Designing a nanobody against a SPOR domain-containing protein

The nanobody covers a surface of strands and neighbouring loops on a SPOR domain-containing protein from an Acidobacteriota bacterium. That surface mixes aromatic, basic and acidic side chains. All structures and binding changes here come from computation, with nothing measured in a laboratory.

Target: MTISCFAATEAQIQSISEGVKRAGLYDRYKERVYGEHIMITVQTRTFNERETVKTILRQAGIAEYIYEEENAA

Starting nanobody: QVQLVESGGGSVQAGGSLRLSCAASGSSFVILRMGWYRQAPGKQRELVAAITQDGDTKYADFVKGRFTISRDNAKNTVYLQMNSLKPEDTAVYYCKARIVLLSGSLRPHDYWGQGTQVTVSS

Here is the predicted structure of the unmutated complex.
Amino acid sequence: MTISCFAATEAQIQSISEGVKRAGLYDRYKERVYGEHIMITVQTRTFNERETVKTILRQAGIAEYIYEEENAA
Amino acid sequence: QVQLVESGGGSVQAGGSLRLSCAASGSSFVILRMGWYRQAPGKQRELVAAITQDGDTKYADFVKGRFTISRDNAKNTVYLQMNSLKPEDTAVYYCKARIVLLSGSLRPHDYWGQGTQVTVSS
Repeated sequence: MTISCFAATEAQIQSISEGVKRAGLYDRYKERVYGEHIMITVQTRTFNERETVKTILRQAGIAEYIYEEENAA
Repeated sequence: QVQLVESGGGSVQAGGSLRLSCAASGSSFVILRMGWYRQAPGKQRELVAAITQDGDTKYADFVKGRFTISRDNAKNTVYLQMNSLKPEDTAVYYCKARIVLLSGSLRPHDYWGQGTQVTVSS
């Protein structure tokens, strides 16, 4: 499962990236730039990883997440 | 606003090949996932193939290696190469994409193309 969000500020980007690094998930972390928008994506494999990423995003002030399963149609 | 436009459908004999294309056009958007569905008369619409932003693919069991989905991210286009076509592949083929509009709520929504007819005669 992939969890994505759009970050609005540099502070949010820094908070998310540092949290993901501390959780040992940075090898599955991506930033994509679409004009003035930054999309952050983290690939997760377990329930615990998903809950950890959700906590990181919530602590950074992200209100809405996008959830995508790799096998979803 | 985003539009999906399919092309490449038509009539072929059994054993033949067709390549379908679906191009997304419109204002600033991000495509999270694209895929192909089909609907034959009297049947429900069913998944054929899908591809993610990262290129991960999924195929329906009936494809059995005969079809290949691919994506050109620079052109916002997805392709379905259909080989070894059988009469049971006759259907209207629909493109579907899960898209985020960058000027809107930033929530993903599903968009459908108009459909393109594929007819395989024996």

Numbering runs sequentially along each chain. Substituted residues belong to the nanobody, and the partners they touch belong to the target. Each mutant is built on and compared with the current lead, initially the starting nanobody.

Problem 1. Phe29 in CDR1 has no steady partner, while Pro108 in CDR3 rests on Ile66. What does p.Phe29Tyr+p.Pro108Leu do?

Solution. Predicted binding is reduced, and no reliable pose emerges. Proline may help shape CDR3, but the effects cannot be separated.

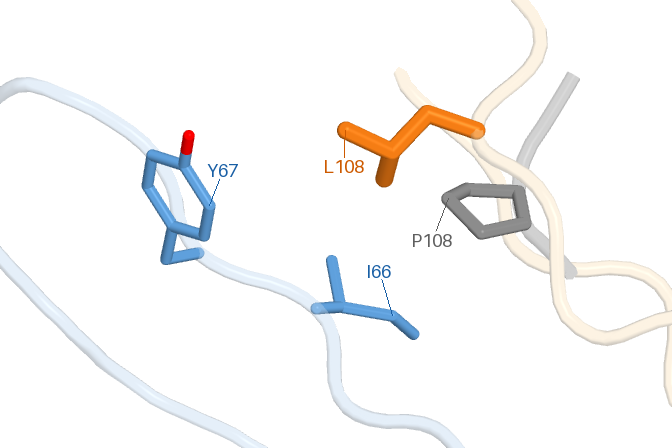
p.Pro108Leu near Ile66 and Tyr67, with the old side chain gray, the new one orange and target residues blue. Only one of the repeated predictions is pictured each time, with dashes for its possible hydrogen bonds; the text goes by what most predictions agree on, which may be fewer bonds.

Problem 2. Arg33 in CDR1 forms a salt bridge with Glu68 and touches Ala72 and Ala73; Leu106 in CDR3 lies against Phe6. How does p.Arg33Thr+p.Leu106Tyr fare?

Solution. The predicted effect is positive, making this the current lead. Thr33 hydrogen-bonds to Glu68. Tyr106 keeps Phe6 and adds packing and a hydrogen bond with His37, plausibly because a hydroxyl-bearing ring suits these aromatic neighbours. Either substitution could be responsible.

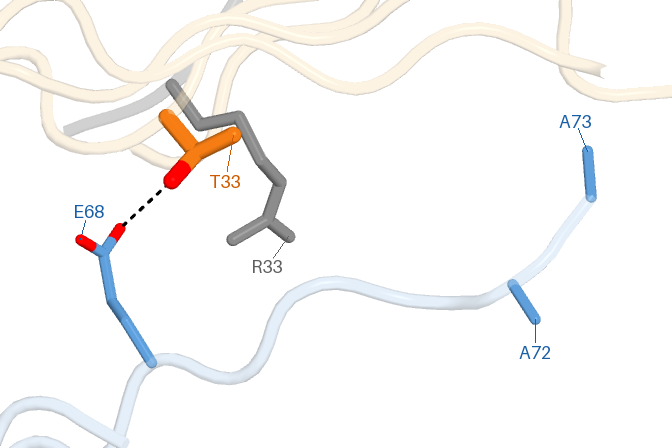
p.Arg33Thr beside target Glu68, Ala72 and Ala73.

Problem 3. Asp54 in CDR2 pairs with the charges of Lys30 and Arg32 and hydrogen-bonds to Gln43; Pro108 touches Ile66. What follows from p.Asp54Phe+p.Pro108Leu?

Solution. The mutant is less likely to bind, by the model. Phe54 settles against Thr2, Lys30, Thr41 and Gln43, and Leu108 retains Ile66. The new packing may not repay the lost salt bridges.

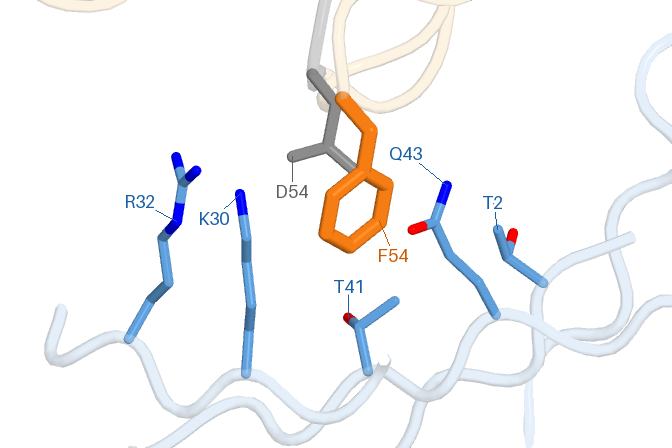
p.Asp54Phe among target Thr2, Lys30, Arg32, Thr41 and Gln43.

Problem 4. Phe29 lacks a steady partner. In CDR2, Thr52 grazes Glu70, Gln53 touches Arg32 and hydrogen-bonds to Tyr34, and Asp54 engages Lys30, Arg32 and Gln43. What about p.Phe29Tyr+p.Thr52Tyr+p.Gln53Asp+p.Asp54Phe?

Solution. Predicted binding is improved, and this becomes the current lead. The pose shifts, and the nanobody's Thr33 loses its bonds to Glu68. Tyr29 brushes Tyr34, while Tyr52 hydrogen-bonds to the backbone of Glu70 and Asn71. Asp53 takes over the salt bridges to Lys30 and Arg32, and Phe54 covers Thr2, Arg28, Lys30 and Thr41 through Gln43. Unlike mutant 3, this combination keeps an acid by the basic pair, which may let the ring pay off.

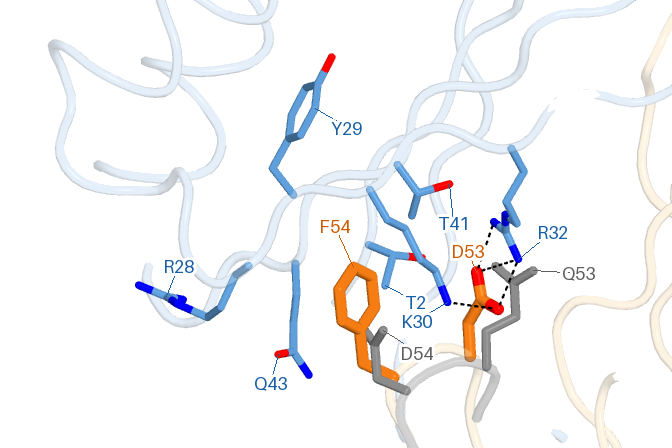
p.Gln53Asp+p.Asp54Phe, superposed, near target Arg28, Lys30, Arg32 and Gln43.

Problem 5. Leu32 in CDR1 contacts Glu68, and Phe54 covers the patch around Thr41. How does p.Leu32Ile+p.Phe54Trp compare?

Solution. The predicted effect is strongly negative. In a shifted pose, Ile32 only skims Met39 and Glu69, while Trp54 touches Thr2, Thr41 and Glu69. Tryptophan may be too bulky for the phenylalanine site.

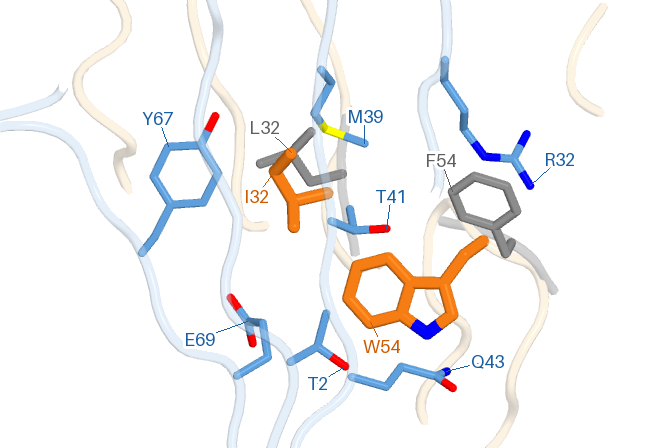
p.Leu32Ile+p.Phe54Trp, superposed, near target Thr2, Met39, Thr41 and Glu69.

Problem 6. Tyr52 binds Glu70 and Asn71, Asp53 pairs with Lys30 and Arg32, Tyr106 meets Phe6 and His37, and Asp110 in CDR3 has no steady partner. What does p.Tyr52Val+p.Asp53Tyr+p.Tyr106Ile+p.Asp110Leu do?

Solution. Predicted binding is greatly reduced, with no trustworthy pose. Removing the acid and both tyrosine hydroxyls probably undoes several anchors together.

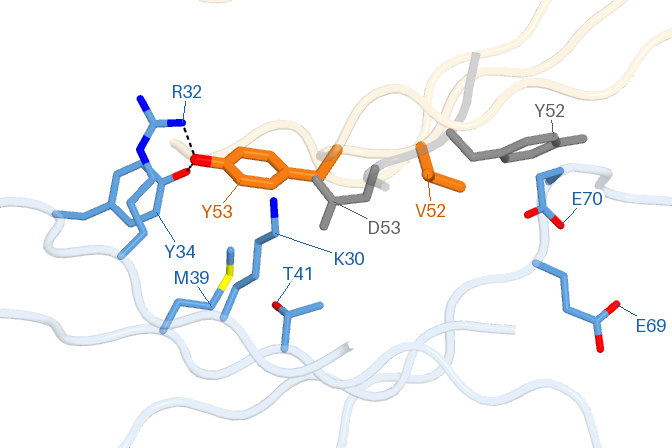
p.Tyr52Val+p.Asp53Tyr near target Lys30, Arg32 and Glu70.

Problem 7. Tyr52 hydrogen-bonds to the backbone of Glu70 and Asn71; Leu102 in CDR3 lies on Phe6, Tyr34 and His37. What is expected of p.Tyr52Trp+p.Leu102Pro?

Solution. It is predicted to impair binding severely, and its placement is uncertain. Tryptophan lacks tyrosine's hydroxyl, and proline may distort CDR3.

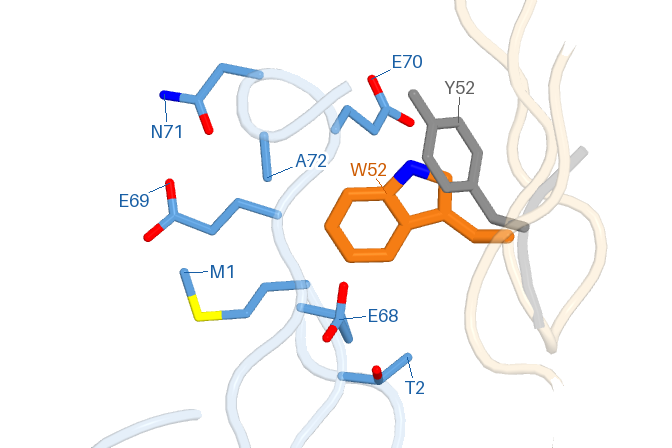
p.Tyr52Trp beside target Glu70, Asn71 and Ala72.

Problem 8. Asp53 forms salt bridges with Lys30 and Arg32, as Arg98 in CDR3 does with Glu68. What happens with p.Asp53Met+p.Arg98Gly?

Solution. The mutant is far less likely to bind, by the model, which finds no convincing pose. Neither replacement is charged, so lost charge pairing is a likely cause.

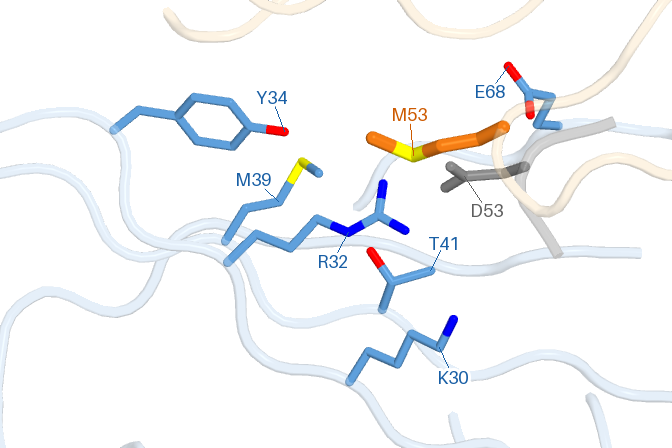
p.Asp53Met near target Lys30 and Arg32.

Problem 9. Val30 in CDR1 sits against Tyr34 and Met39, and Lys96 in CDR3 grazes Ala73. How does p.Val30Phe+p.Lys96Glu fare?

Solution. It is predicted to improve binding and becomes the current lead. Phe30 additionally reaches Phe6, Arg32 and Val33, and the nanobody's Ile31 gains a backbone hydrogen bond to Arg32. Glu96 has no steady partner. Fuller coverage of a largely hydrophobic patch is the likely reason, although Phe30 is not tested alone.

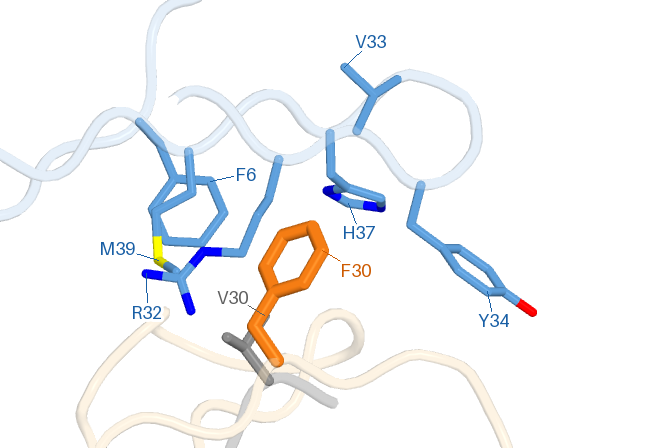
p.Val30Phe among target Phe6, Arg32, Val33, Tyr34 and Met39.

Problem 10. Phe30 covers the Tyr34 patch, Thr33 lacks a steady partner, Phe54 covers the Thr41 patch, and Lys58 in CDR2 touches Asn71. What about p.Phe30Gln+p.Thr33His+p.Phe54Tyr+p.Lys58His?

Solution. Predicted binding is sharply reduced, without a dependable pose. Making both phenylalanine sites more polar may weaken their packing.

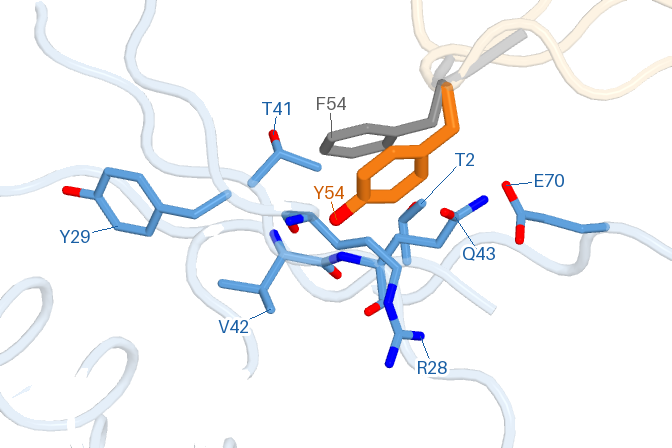
p.Phe54Tyr, superposed, near target Thr2, Arg28, Thr41 and Gln43.

Problem 11. Ser27 in CDR1 brushes Tyr34, Phe30 and Phe54 cover their patches, and Asp53 pairs with Lys30 and Arg32. What follows from p.Ser27Leu+p.Phe30Leu+p.Asp53Glu+p.Phe54His?

Solution. The predicted effect is strongly negative, and the pose is unresolved. Glutamate keeps the charge but reaches farther, while leucine and histidine offer less hydrophobic surface; any could contribute.

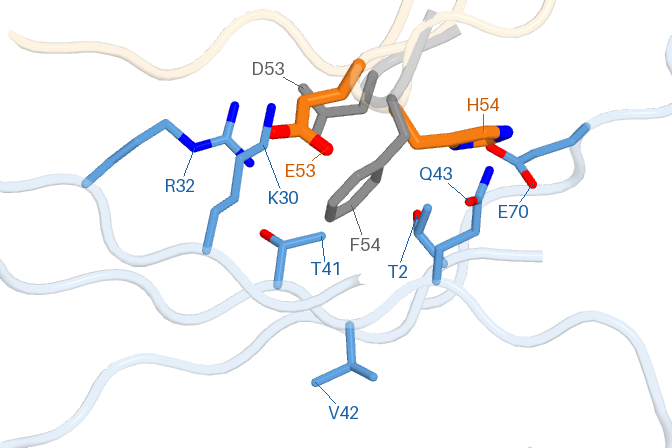
p.Asp53Glu+p.Phe54His, superposed, near target Lys30, Arg32 and Thr41.

Problem 12. Phe54 touches Thr2, Arg28 through Lys30, and Thr41 through Gln43; Pro108 rests on Ile66. What does p.Phe54Tyr+p.Pro108Ile do?

Solution. Predicted binding is greatly reduced. Tyr54 hydrogen-bonds to the backbone of Arg28 and Thr41 but loses the target's Tyr29 and Val42. Ile108 still touches Ile66. The hydroxyl may displace the ring, or CDR3 may need its proline; the contacts do not settle which.

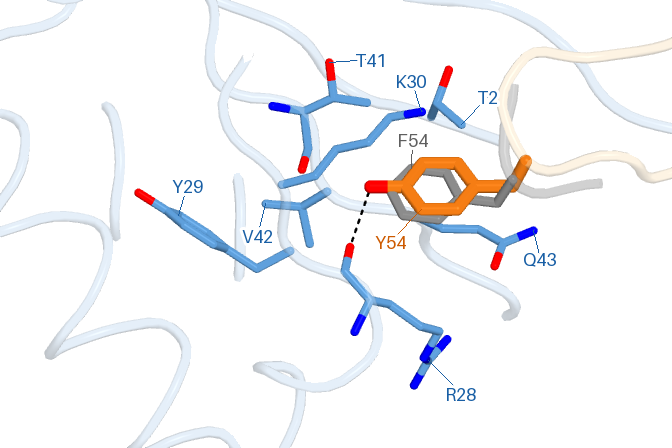
p.Phe54Tyr among target Arg28, Tyr29, Thr41 and Val42.

Problem 13. Ser28 in CDR1 touches Tyr34. Asp56 in CDR2 hydrogen-bonds to Gln43 and pairs with Arg45, close to the like-charged Glu70. How does p.Ser28Asp+p.Asp56Ile compare?

Solution. The predicted effect is negative. Asp28 adds hydrogen bonds to Tyr34, and Ile56 lies against Gln43 and Glu70. Losing the polar bonds to Gln43 and Arg45 seemingly outweighs these gains and any relief of repulsion.

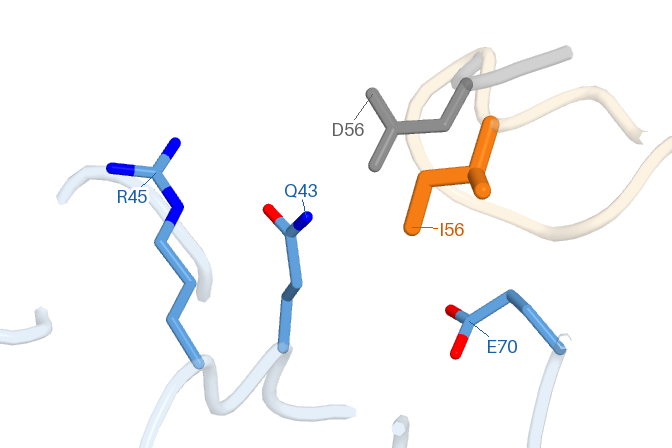
p.Asp56Ile near target Gln43, Arg45 and Glu70.

Problem 14. Tyr52 now hydrogen-bonds to the backbone of Glu70 and Ala72, and Tyr106 engages Phe6 and His37. What is expected of p.Tyr52Ile+p.Tyr106Pro?

Solution. By the model, binding is much less likely, and no clear pose forms. Neither replacement offers a ring with a hydroxyl, which probably costs both packing and hydrogen bonds.

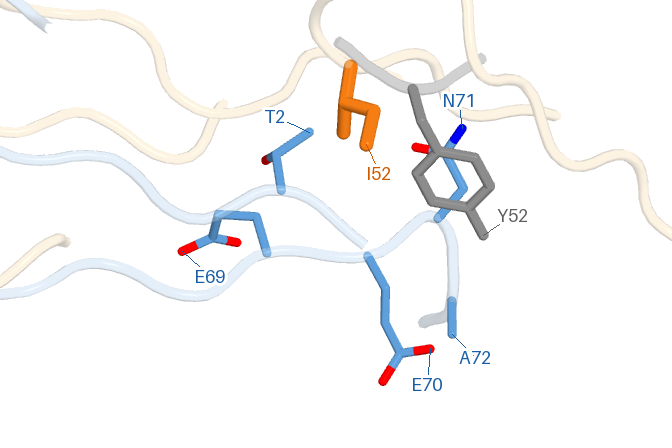
p.Tyr52Ile beside target Glu70, Asn71 and Ala72.

Problem 15. In the nanobody, Tyr29 has no steady partner, Phe30 covers the Tyr34 patch, Tyr52 holds Glu70 and Ala72, and Asp56 engages Gln43 and Arg45. What happens with p.Tyr29Phe+p.Phe30Val+p.Tyr52Gly+p.Asp56Asn?

Solution. It is predicted to impair binding severely. Phe29 stays unengaged, Val30 misses Arg32 and Val33, and Gly52 and Asn56 merely skim Glu69 and Asn71, respectively. The interface appears to thin at several sites together.

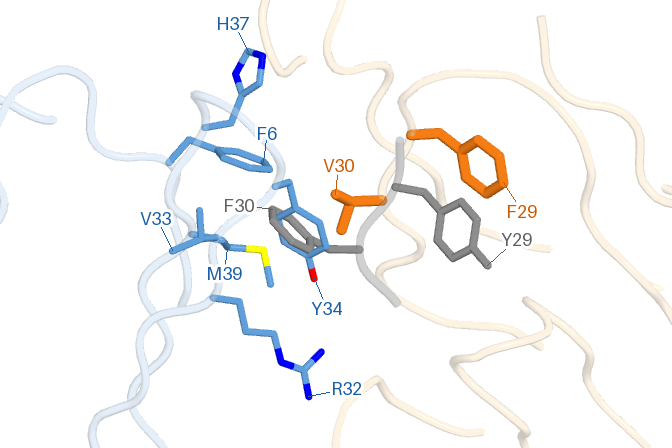
p.Tyr29Phe+p.Phe30Val near target Phe6, Arg32, Val33 and Tyr34.

Problem 16. Phe54 lies on the Thr41 patch, and Tyr106 meets Phe6 and His37. How does p.Phe54Tyr+p.Tyr106Leu fare?

Solution. The predicted effect is strongly negative, with no reliable pose. Leucine cannot supply the side-chain hydrogen bond to His37. Every mutant carrying Tyr54 fares poorly, though always alongside other substitutions.

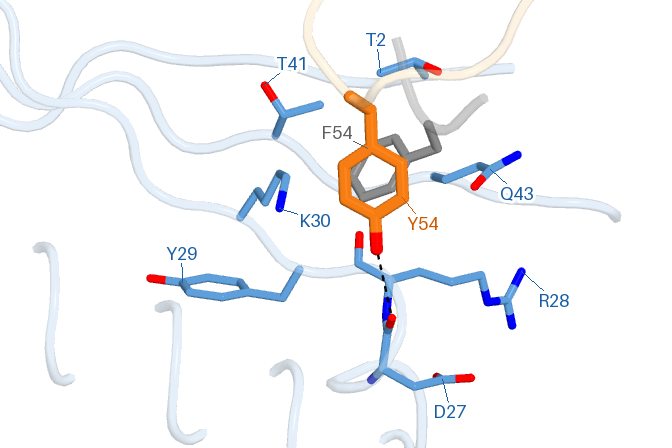
p.Phe54Tyr near target Arg28, Lys30, Thr41 and Gln43.

Problem 17. Ile31 in CDR1 hydrogen-bonds through its backbone to Arg32, and Leu102 contacts Phe6, Tyr34 and His37. What about p.Ile31Tyr+p.Leu102Ser?

Solution. Predicted binding is greatly reduced. Tyr31 has no steady partner. Ser102 keeps Tyr34, adding a backbone hydrogen bond, but loses Phe6 and His37. Serine is probably too small and polar for this aromatic cluster.

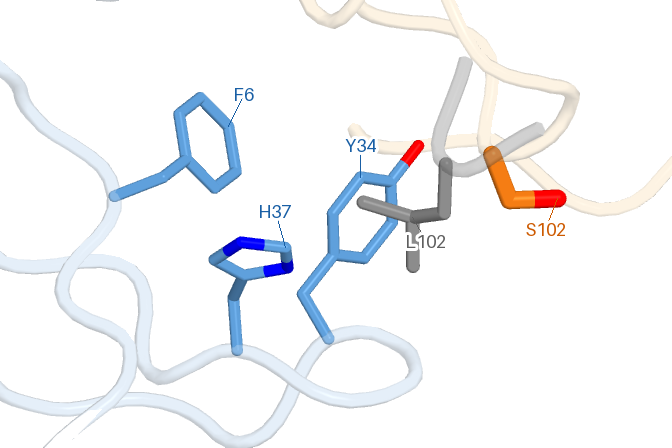
p.Leu102Ser beside target Phe6, Tyr34 and His37.

Problem 18. Phe30 covers the Tyr34 patch, Arg98 pairs with Glu68, Tyr106 engages Phe6 and His37, and Pro108 touches Ile66. What follows from p.Phe30Tyr+p.Arg98Asn+p.Tyr106Ile+p.Pro108Leu?

Solution. The mutant is far less likely to bind, by the model, and cannot be placed with confidence. Losing the salt bridge and the His37 hydrogen bond could both matter.

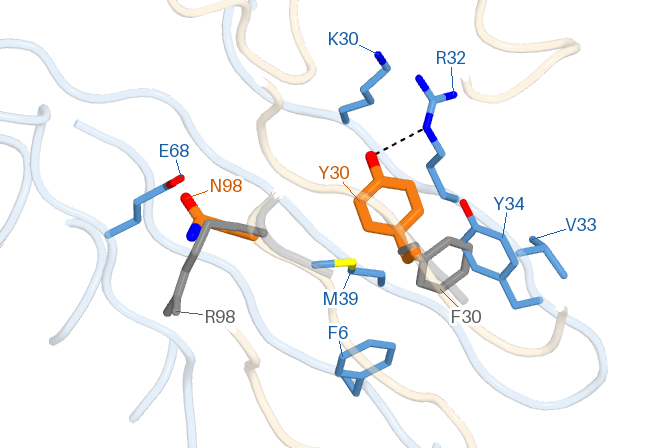
p.Phe30Tyr+p.Arg98Asn near target Phe6, Tyr34, Met39 and Glu68.

The best design is mutant 9, carrying p.Phe29Tyr+p.Val30Phe+p.Arg33Thr+p.Thr52Tyr+p.Gln53Asp+p.Asp54Phe+p.Lys96Glu+p.Leu106Tyr. Its predicted binding is greatly improved over the start, and its modelled interface is moderately confident.

Final nanobody: QVQLVESGGGSVQAGGSLRLSCAASGSSYFILTMGWYRQAPGKQRELVAAIYDFGDTKYADFVKGRFTISRDNAKNTVYLQMNSLKPEDTAVYYCEARIVLLSGSYRPHDYWGQGTQVTVSS

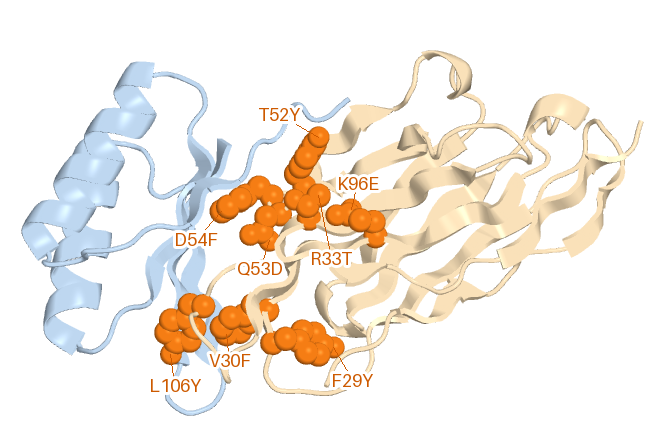
The final complex, with the target pale blue, the nanobody pale orange and side chains that differ from the start as orange spheres.

The predictions favor phenylalanine at nanobody position 30, over the target's Tyr34 and Met39, and at 54, over Thr41 and Val42. They favor tyrosine at 52 for the backbone around Glu70 and at 106 for His37, with Leu102 against the aromatic cluster and Pro108 on Ile66. Charges should complement the target: Asp53 for Lys30 and Arg32, Asp56 for Arg45, and Arg98 for Glu68.

Because substitutions always come in groups, these individual preferences are inferences. The predictions argue against removing those charges, shrinking the packing side chains, replacing Pro108, or exchanging the favored rings even for close aromatic relatives.